Designing an antibody Fv against coenzyme PQQ synthesis protein D

Our target is coenzyme PQQ synthesis protein D from Alphaproteobacteria, with this sequence: MSGEAADDTAAAPADRMPEGGVPRLLRGVRIRYDEARETHMLLAPERALRLDPVAAAVLAEVDGVRSVAQIVDHLAETYAAPRDTIATDVRKLLLDLVDKRMMEVTP

We start from this Fv, numbered sequentially along each chain: VH: QVQLVQSGAEVKKPGASVKVSCKASGYIFELYGIHWVRQAPGQGLEWMGRIHKNPDDVKYAPRLQDRVTMTRDTSTSTVYMELSSLRSEDTAVYYCARFGDNDASYEYWGQGTTVTVSS VL: DVVMTQSPLSLPVTLGQPASISCKSSQSLLDEYGDNLLNWFQQRPGQSPRRLIYEASNRASGVPDRFSGSGSGTDFTLKISRVEAEDVGVYYCMQIRVYPRTFGQGTRLEIK

Every structure and binding effect here is computed, and none has been measured.

We begin with VH Asn102Trp + VL Tyr33Ile + VL Tyr99Asn. In the starting design, our first reference, VH Asn102 rests against target Arg50, VL Tyr33 hydrogen-bonds to target Arg32 and leans on Met41, and VL Tyr99 hydrogen-bonds to target Glu38. Predicted affinity falls. The tryptophan adds contact with target Thr39 and Pro53, but the tyrosines' hydrogen bonds disappear, as does the salt bridge from VL Glu32 to target Arg32. Those losses may outweigh the added surface.

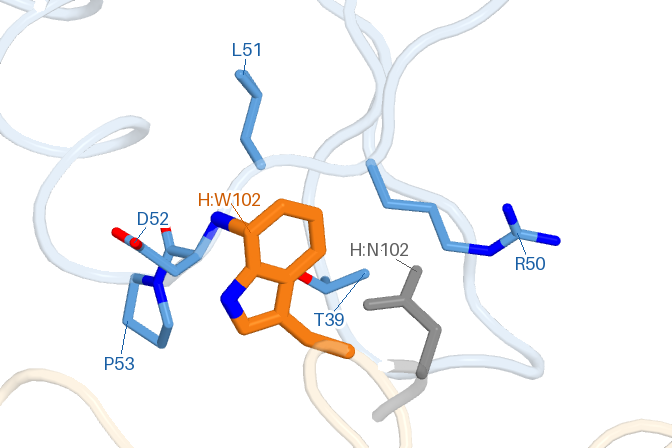
VH Asn102Trp near target Thr39, Arg50 and Pro53, with the old side chain gray, the new one orange and target residues blue. Throughout, dashed lines are the polar contacts of just the one model drawn; some don't hold up in repeat predictions, and the text doesn't count them.

Next comes VH Leu31Gly + VL Ile96Leu. VH Leu31, in CDR-H1, nestles among target Pro53, Val54, Ala57 and Tyr79, while VL Ile96 only grazes target Ala36. This variant ranks far lower, and the complex cannot be modelled with confidence. Glycine has no side chain to cover that hydrophobic helical patch, a plausible cause, although the VL mutation could contribute.

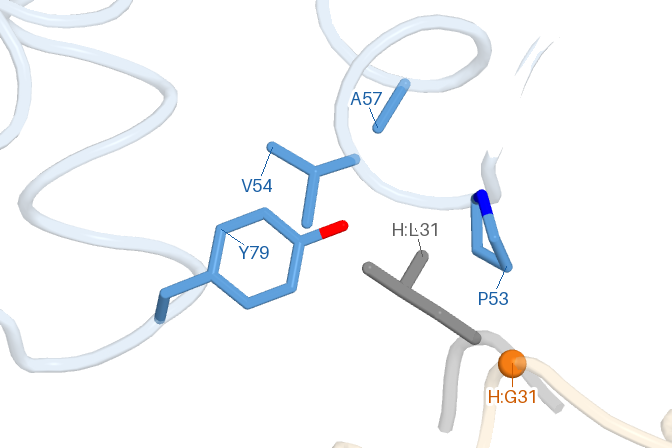
VH Leu31Gly with target Pro53, Val54, Ala57 and Tyr79.

Now take VL Tyr33Glu alone, replacing the CDR-L1 tyrosine that meets target Arg32 and Met41. The mutation is predicted to weaken binding. The glutamate forms a salt bridge with target Arg32, but neighbouring VL Glu32 loses its own, and the contact with target Met41 goes. We seem merely to have moved a charge pair, at the cost of an aromatic ring.

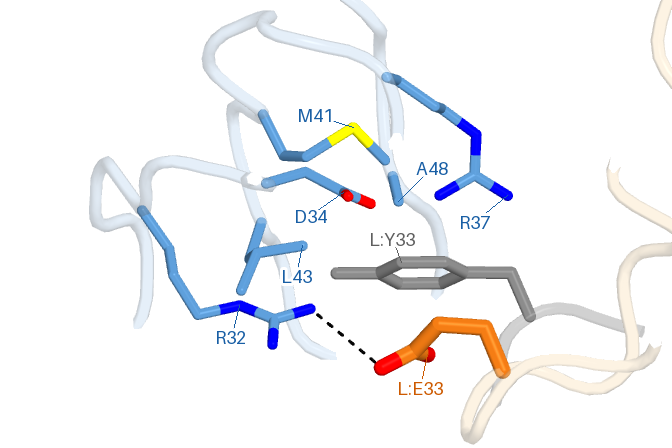
VL Tyr33Glu amid target Arg32, Met41, Leu43 and Ala48.

What about VH His52Val + VH Asn102Asp? The histidine, in CDR-H2, hydrogen-bonds to target Tyr33, and the asparagine, in CDR-H3, lies against target Arg50. Predicted affinity is essentially unchanged, so we keep the reference. Valine makes no lasting contact, aspartate stays against target Arg50, and VL Tyr33 gains contact with target Leu43 and Ala48. Gains and losses may simply cancel.

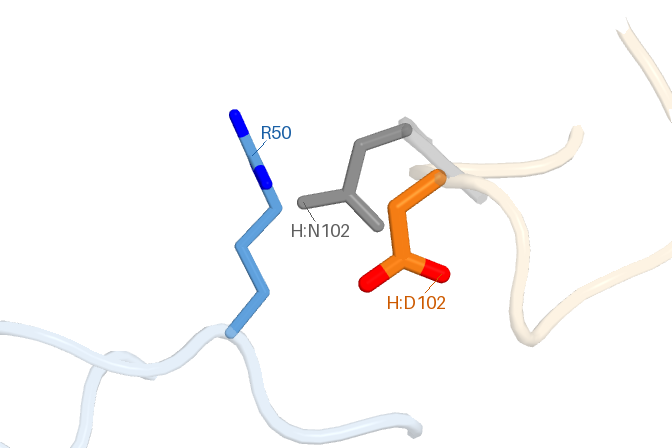
VH Asn102Asp beside target Arg50.

In VH Ala104Pro + VL Tyr33Glu, we change an alanine that brushes target Asp52, along with the tyrosine facing target Arg32 and Met41. The pair ranks lower. Proline finds no steady partner, and the glutamate again takes target Arg32 from VL Glu32. Since the VL mutation is unfavourable alone, we cannot say whether proline does any harm.

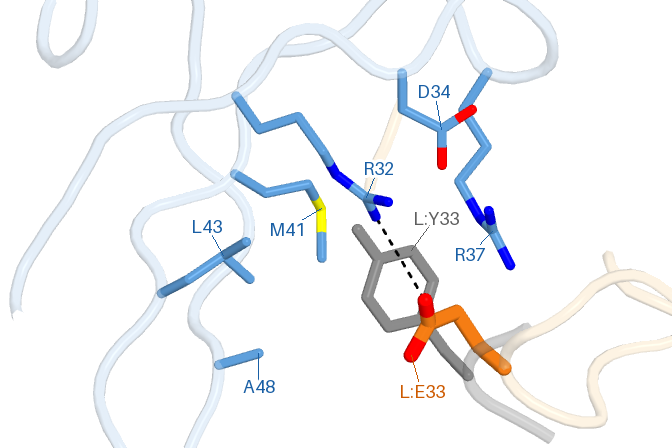
VL Tyr33Glu with target Arg32, Asp34, Arg37 and Met41.

Consider VL Asp31Asn. This CDR-L1 aspartate forms a salt bridge with target Arg37, but also sits near the like charge of target Asp34. Predicted affinity falls sharply, and no reliable binding geometry emerges. Asparagine keeps the size and removes the charge, which suggests that attraction to the arginine matters much more than the nearby repulsion.

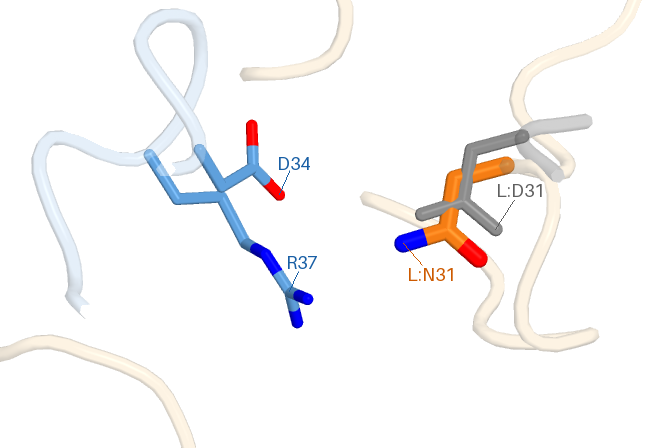
VL Asp31Asn near target Asp34 and Arg37.

We turn to VL Asp35Ser + VL Tyr99Glu. The aspartate pairs with target Arg37 and Arg50, and the tyrosine hydrogen-bonds to target Glu38. Together the mutations are predicted to destabilize the complex severely, leaving no trustworthy model of the contacts. Removing an acid beside arginines and adding one beside a glutamate could both be costly.

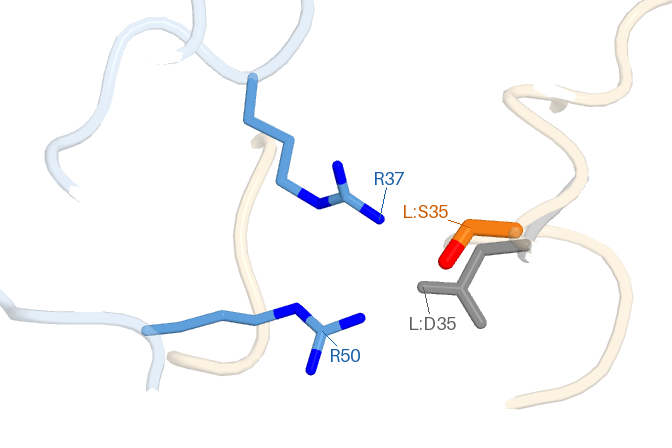
VL Asp35Ser overlaid on the reference pose, with target Arg37 and Arg50.

Now for VH Asn102Ser + VL Arg101His. The asparagine touches target Arg50, while the CDR-L3 arginine hydrogen-bonds to the backbone of target Ala36 and forms a salt bridge with Glu38. Predicted affinity rises, and this variant becomes the reference. The histidine has no steady contact, but the serine hydrogen-bonds to target Arg37. VH Phe99 now settles against target Arg37 and Glu38, and VH His52 also presses on that glutamate. A closer fit may repay the lost salt bridge, though we cannot credit either mutation separately.

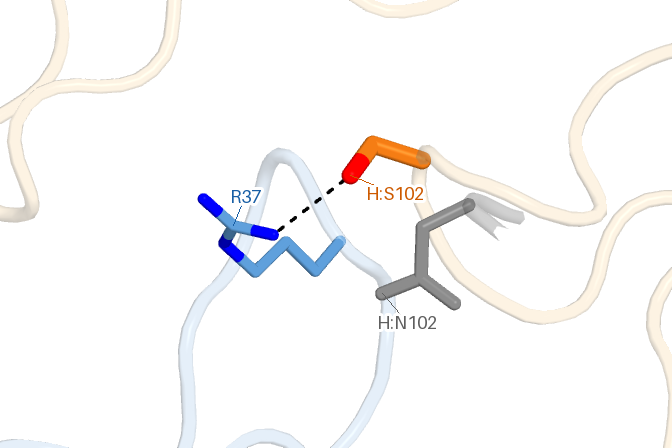
VH Asn102Ser beside target Arg37.

From here we try VH His52Trp. The histidine now touches target Tyr33 and Glu38, hydrogen-bonding to the former and to the backbone of the latter. The variant ranks far lower. Tryptophan keeps only the packing against target Tyr33, the binder shifts, and VH Asp101 loses its salt bridge to target Arg37 and its contact with Thr39. The larger ring probably does not fit.

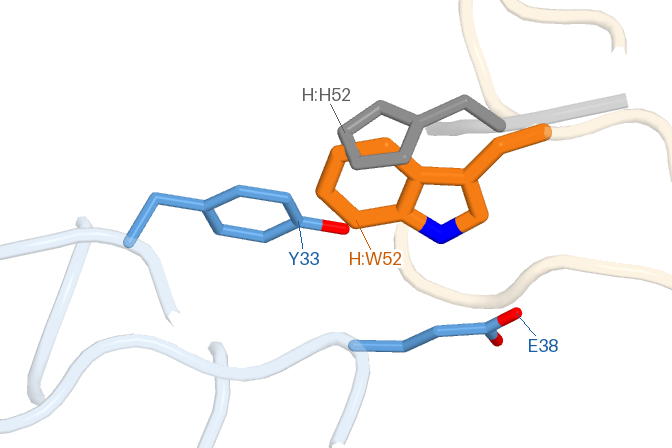
VH His52Trp with target Tyr33 and Glu38.

VH His52Asn + VL Tyr99Phe changes that same histidine, plus the tyrosine that lies against target Glu35 and hydrogen-bonds to Glu38. This combination is predicted to impair binding. Asparagine keeps the hydrogen bond to target Tyr33 and phenylalanine stays against target Glu35, but neither engages Glu38. A looser hold on that glutamate may be the reason, with the blame impossible to divide.

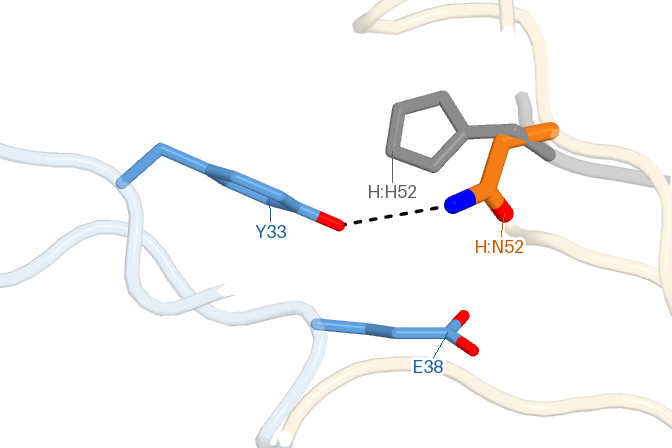
VH His52Asn with target Tyr33 and Glu38.

Moving to CDR-H3, VH Phe99His replaces the ring lying against target Arg37 and Glu38. Predicted affinity falls. The new histidine hydrogen-bonds to target Glu38, but VH His35 loses its own bond to that residue, and VH His52 loses packing against target Tyr33 and Glu38. A polar group here appears to compete with an existing arrangement.

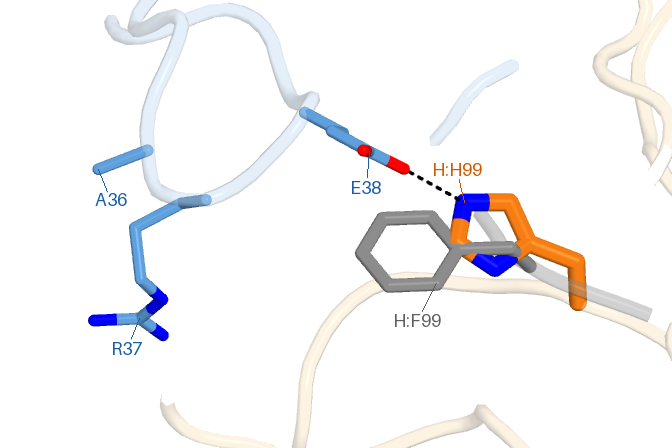
VH Phe99His near target Ala36, Arg37 and Glu38.

Next is VH Tyr32Trp + VH Phe99Arg + VL Glu32Asp. The tyrosine touches target Pro53, the phenylalanine meets target Arg37 and Glu38, and the glutamate pairs with target Arg32. The variant ranks lower than the reference. Tryptophan keeps the proline contact and arginine hydrogen-bonds to the backbone of target Glu38, but the shorter aspartate loses its partner, and VH Asp101 lets go of target Arg37. A positive charge so near that target arginine may be unwelcome, though it is not tested alone.

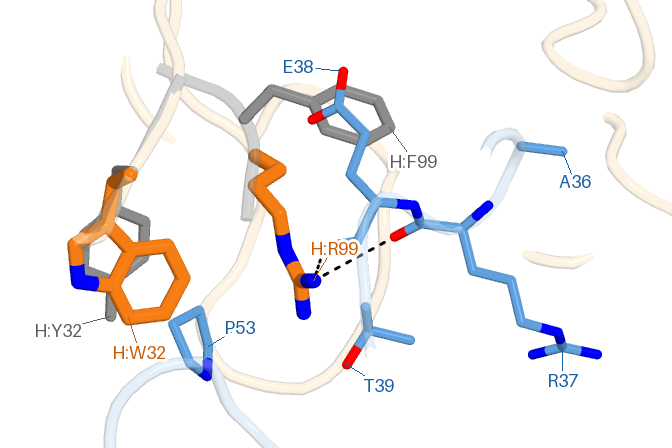
VH Phe99Arg and VH Tyr32Trp with target Arg37, Glu38 and Pro53.

Take VH Leu31Phe + VH His52Trp. The leucine sits against target Pro53, Val54 and Tyr79, and the histidine against target Tyr33 and Glu38. Binding is predicted to weaken greatly, and the binder cannot be placed reliably. The tryptophan is very damaging by itself, so we learn little about phenylalanine at VH position 31.

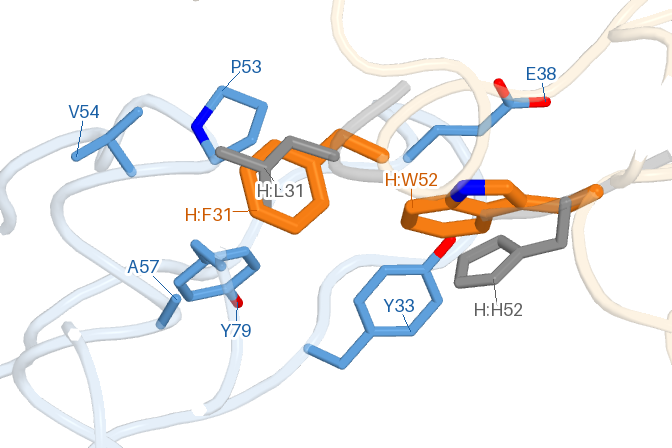
VH Leu31Phe and VH His52Trp with target Tyr33, Glu38, Pro53 and Tyr79.

Then we have VH Tyr32Asn + VH Asp101Thr + VL Arg97Tyr. The tyrosine contacts target Pro53, the aspartate pairs with target Arg37 and touches Thr39, and the arginine just skims target Ala36. Predicted affinity falls steeply. With no dependable structure to inspect, we can only suspect the loss of the ring against the proline, the loss of the charge pair, or both.

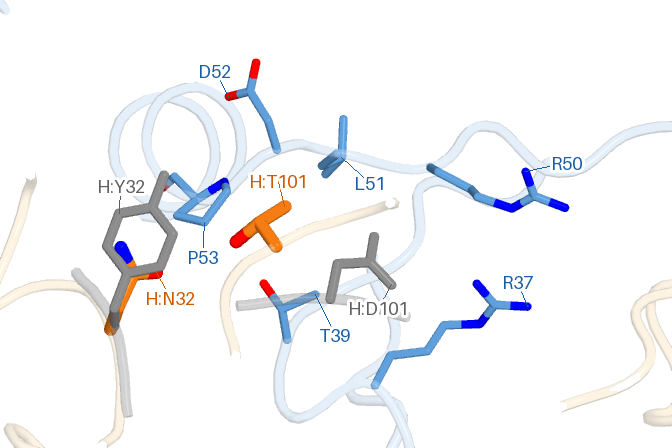
VH Asp101Thr and VH Tyr32Asn overlaid on the reference pose, with target Arg37, Thr39 and Pro53.

What happens with VH Phe99Leu? Again we replace the ring against target Arg37 and Glu38. This mutation is predicted to strengthen binding, and we carry it into the reference. Leucine keeps contact with target Glu38. Elsewhere, VH Leu31 regains target Ala57, VH Arg50 takes over from VH Lys59 in pairing with target Glu35, and a backbone hydrogen bond links VH Ser102 to target Arg50. Some neighbouring packing is lost, but a smaller side chain that remains nonpolar seems to let the interface settle better.

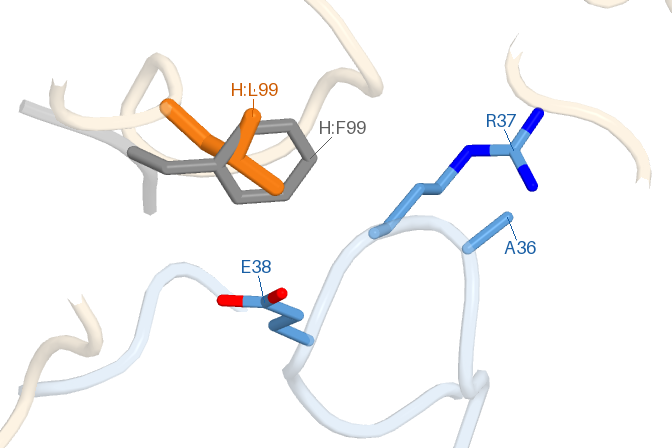
VH Phe99Leu near target Ala36, Arg37 and Glu38.

Now consider VH Glu30Ile + VL Leu37Asp. The glutamate rests on target Tyr79, and the leucine lightly brushes target Ala36 and Arg37. The pair ranks far lower. Isoleucine keeps the tyrosine contact, the aspartate gains a salt bridge to target Arg37, and other charge pairs appear. Meanwhile VH Leu31 loses target Ala57, VL Tyr33 loses target Ala48, and VH Ser102 loses its hydrogen bond to target Arg50. These contacts do not explain so large a drop, though burying another charge could carry a cost.

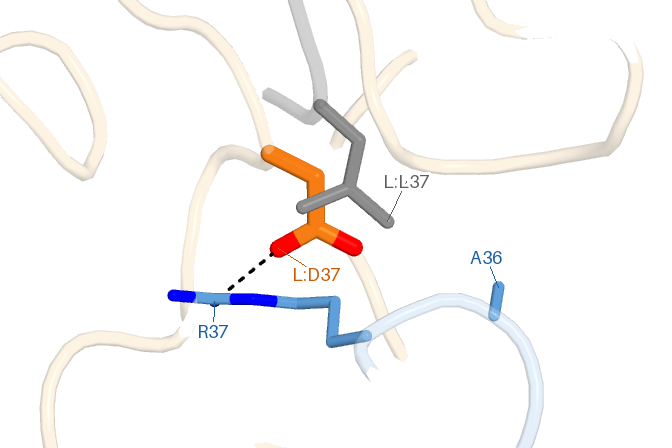
VL Leu37Asp beside target Ala36 and Arg37.

VH Glu30Gln + VH Arg50Glu alters the same glutamate by target Tyr79, along with the CDR-H2 arginine that forms salt bridges to target Glu35 and Glu38. The mutations are predicted to impair binding severely, and no convincing pose results. The charge reversal is the likelier cause, since it would point an acid at the target's acids.

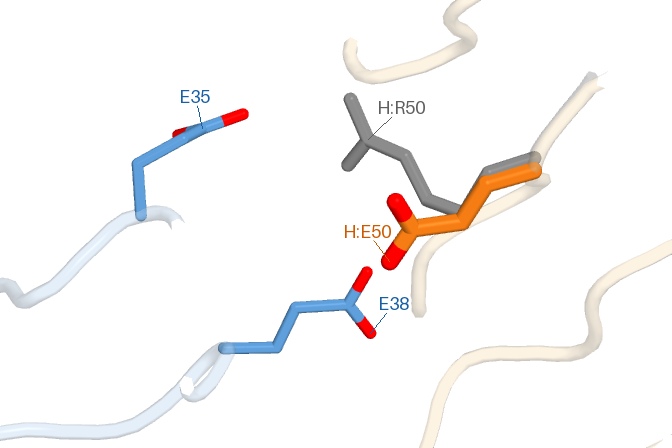
VH Arg50Glu overlaid on the reference pose, with target Glu35 and Glu38.

We move to VL Glu55Gln + VL Ile96Val + VL Tyr99Phe. The CDR-L2 glutamate pairs with target Arg37 and Arg50, the isoleucine grazes target Ala36, and the tyrosine now touches and hydrogen-bonds to target Glu35. This set is predicted to stabilize the complex and becomes the reference. Glutamine only brushes target Arg37, valine still grazes Ala36, and phenylalanine stays against Glu35. The backbone hydrogen bond of VH Ser102 switches from target Arg50 to Arg37, while VL Tyr33 gains one to target Arg50. That rearrangement may offset the lost salt bridges, but the contacts give no clear explanation, and no single mutation can take the credit.

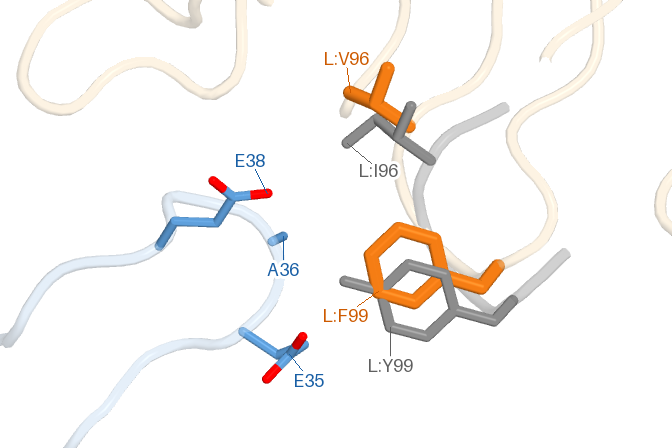
VL Tyr99Phe and VL Ile96Val with target Glu35, Ala36 and Glu38.

That variant is our best overall, and it ranks far higher than the start. It carries VH Phe99Leu + VH Asn102Ser + VL Glu55Gln + VL Ile96Val + VL Tyr99Phe + VL Arg101His, and its interface is predicted with confidence.

Here is its sequence: VH: QVQLVQSGAEVKKPGASVKVSCKASGYIFELYGIHWVRQAPGQGLEWMGRIHKNPDDVKYAPRLQDRVTMTRDTSTSTVYMELSSLRSEDTAVYYCARLGDSDASYEYWGQGTTVTVSS VL: DVVMTQSPLSLPVTLGQPASISCKSSQSLLDEYGDNLLNWFQQRPGQSPRRLIYQASNRASGVPDRFSGSGSGTDFTLKISRVEAEDVGVYYCMQVRVFPHTFGQGTRLEIK

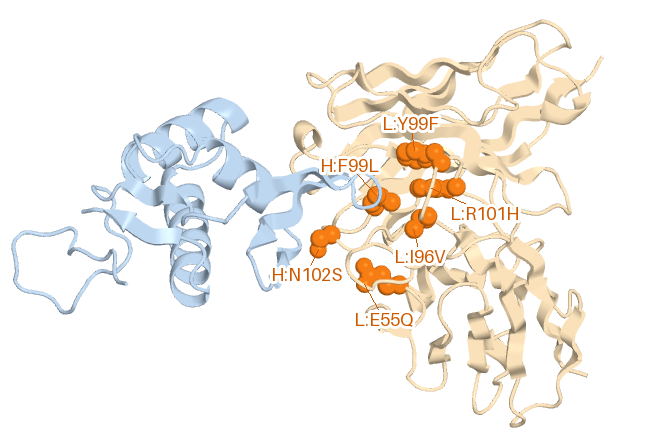
The whole final complex, with the target pale blue, the binder pale orange and side chains that differ from the start as orange spheres.

So what does this target want? The predictions favor a close, complementary fit around its stretch from Tyr33 to Glu38. Target Arg37 is met by the acids VL Asp31 and VL Asp35, the latter also reaching target Arg50, and the evidence is clearest for VL Asp31. Target Glu35 and Glu38 are met by the positive VH Arg50, with a hydrogen bond to Glu38 from VH His35. Nearby, the predictions favor a modest nonpolar side chain, leucine, at VH position 99, and a compact one such as histidine at VH position 52.

Around this centre, they favor keeping VH Leu31 on the target's hydrophobic patch of Pro53, Val54, Ala57 and Tyr79, flanked by VH Ile28 and VH Tyr32, and keeping the aromatic VL Tyr33 against target Met41 and Ala48. Serine at VH position 102 and the retained VL mutations are supported only in combination.

The predictions argue against tryptophan at VH position 52, polar or positive groups at VH position 99, stripping away the hydrophobic contacts, and removing or reversing the central charges. They also give us no reason to collect salt bridges for their own sake: a variant that adds them can rank far lower, and one that gives some up can rank higher.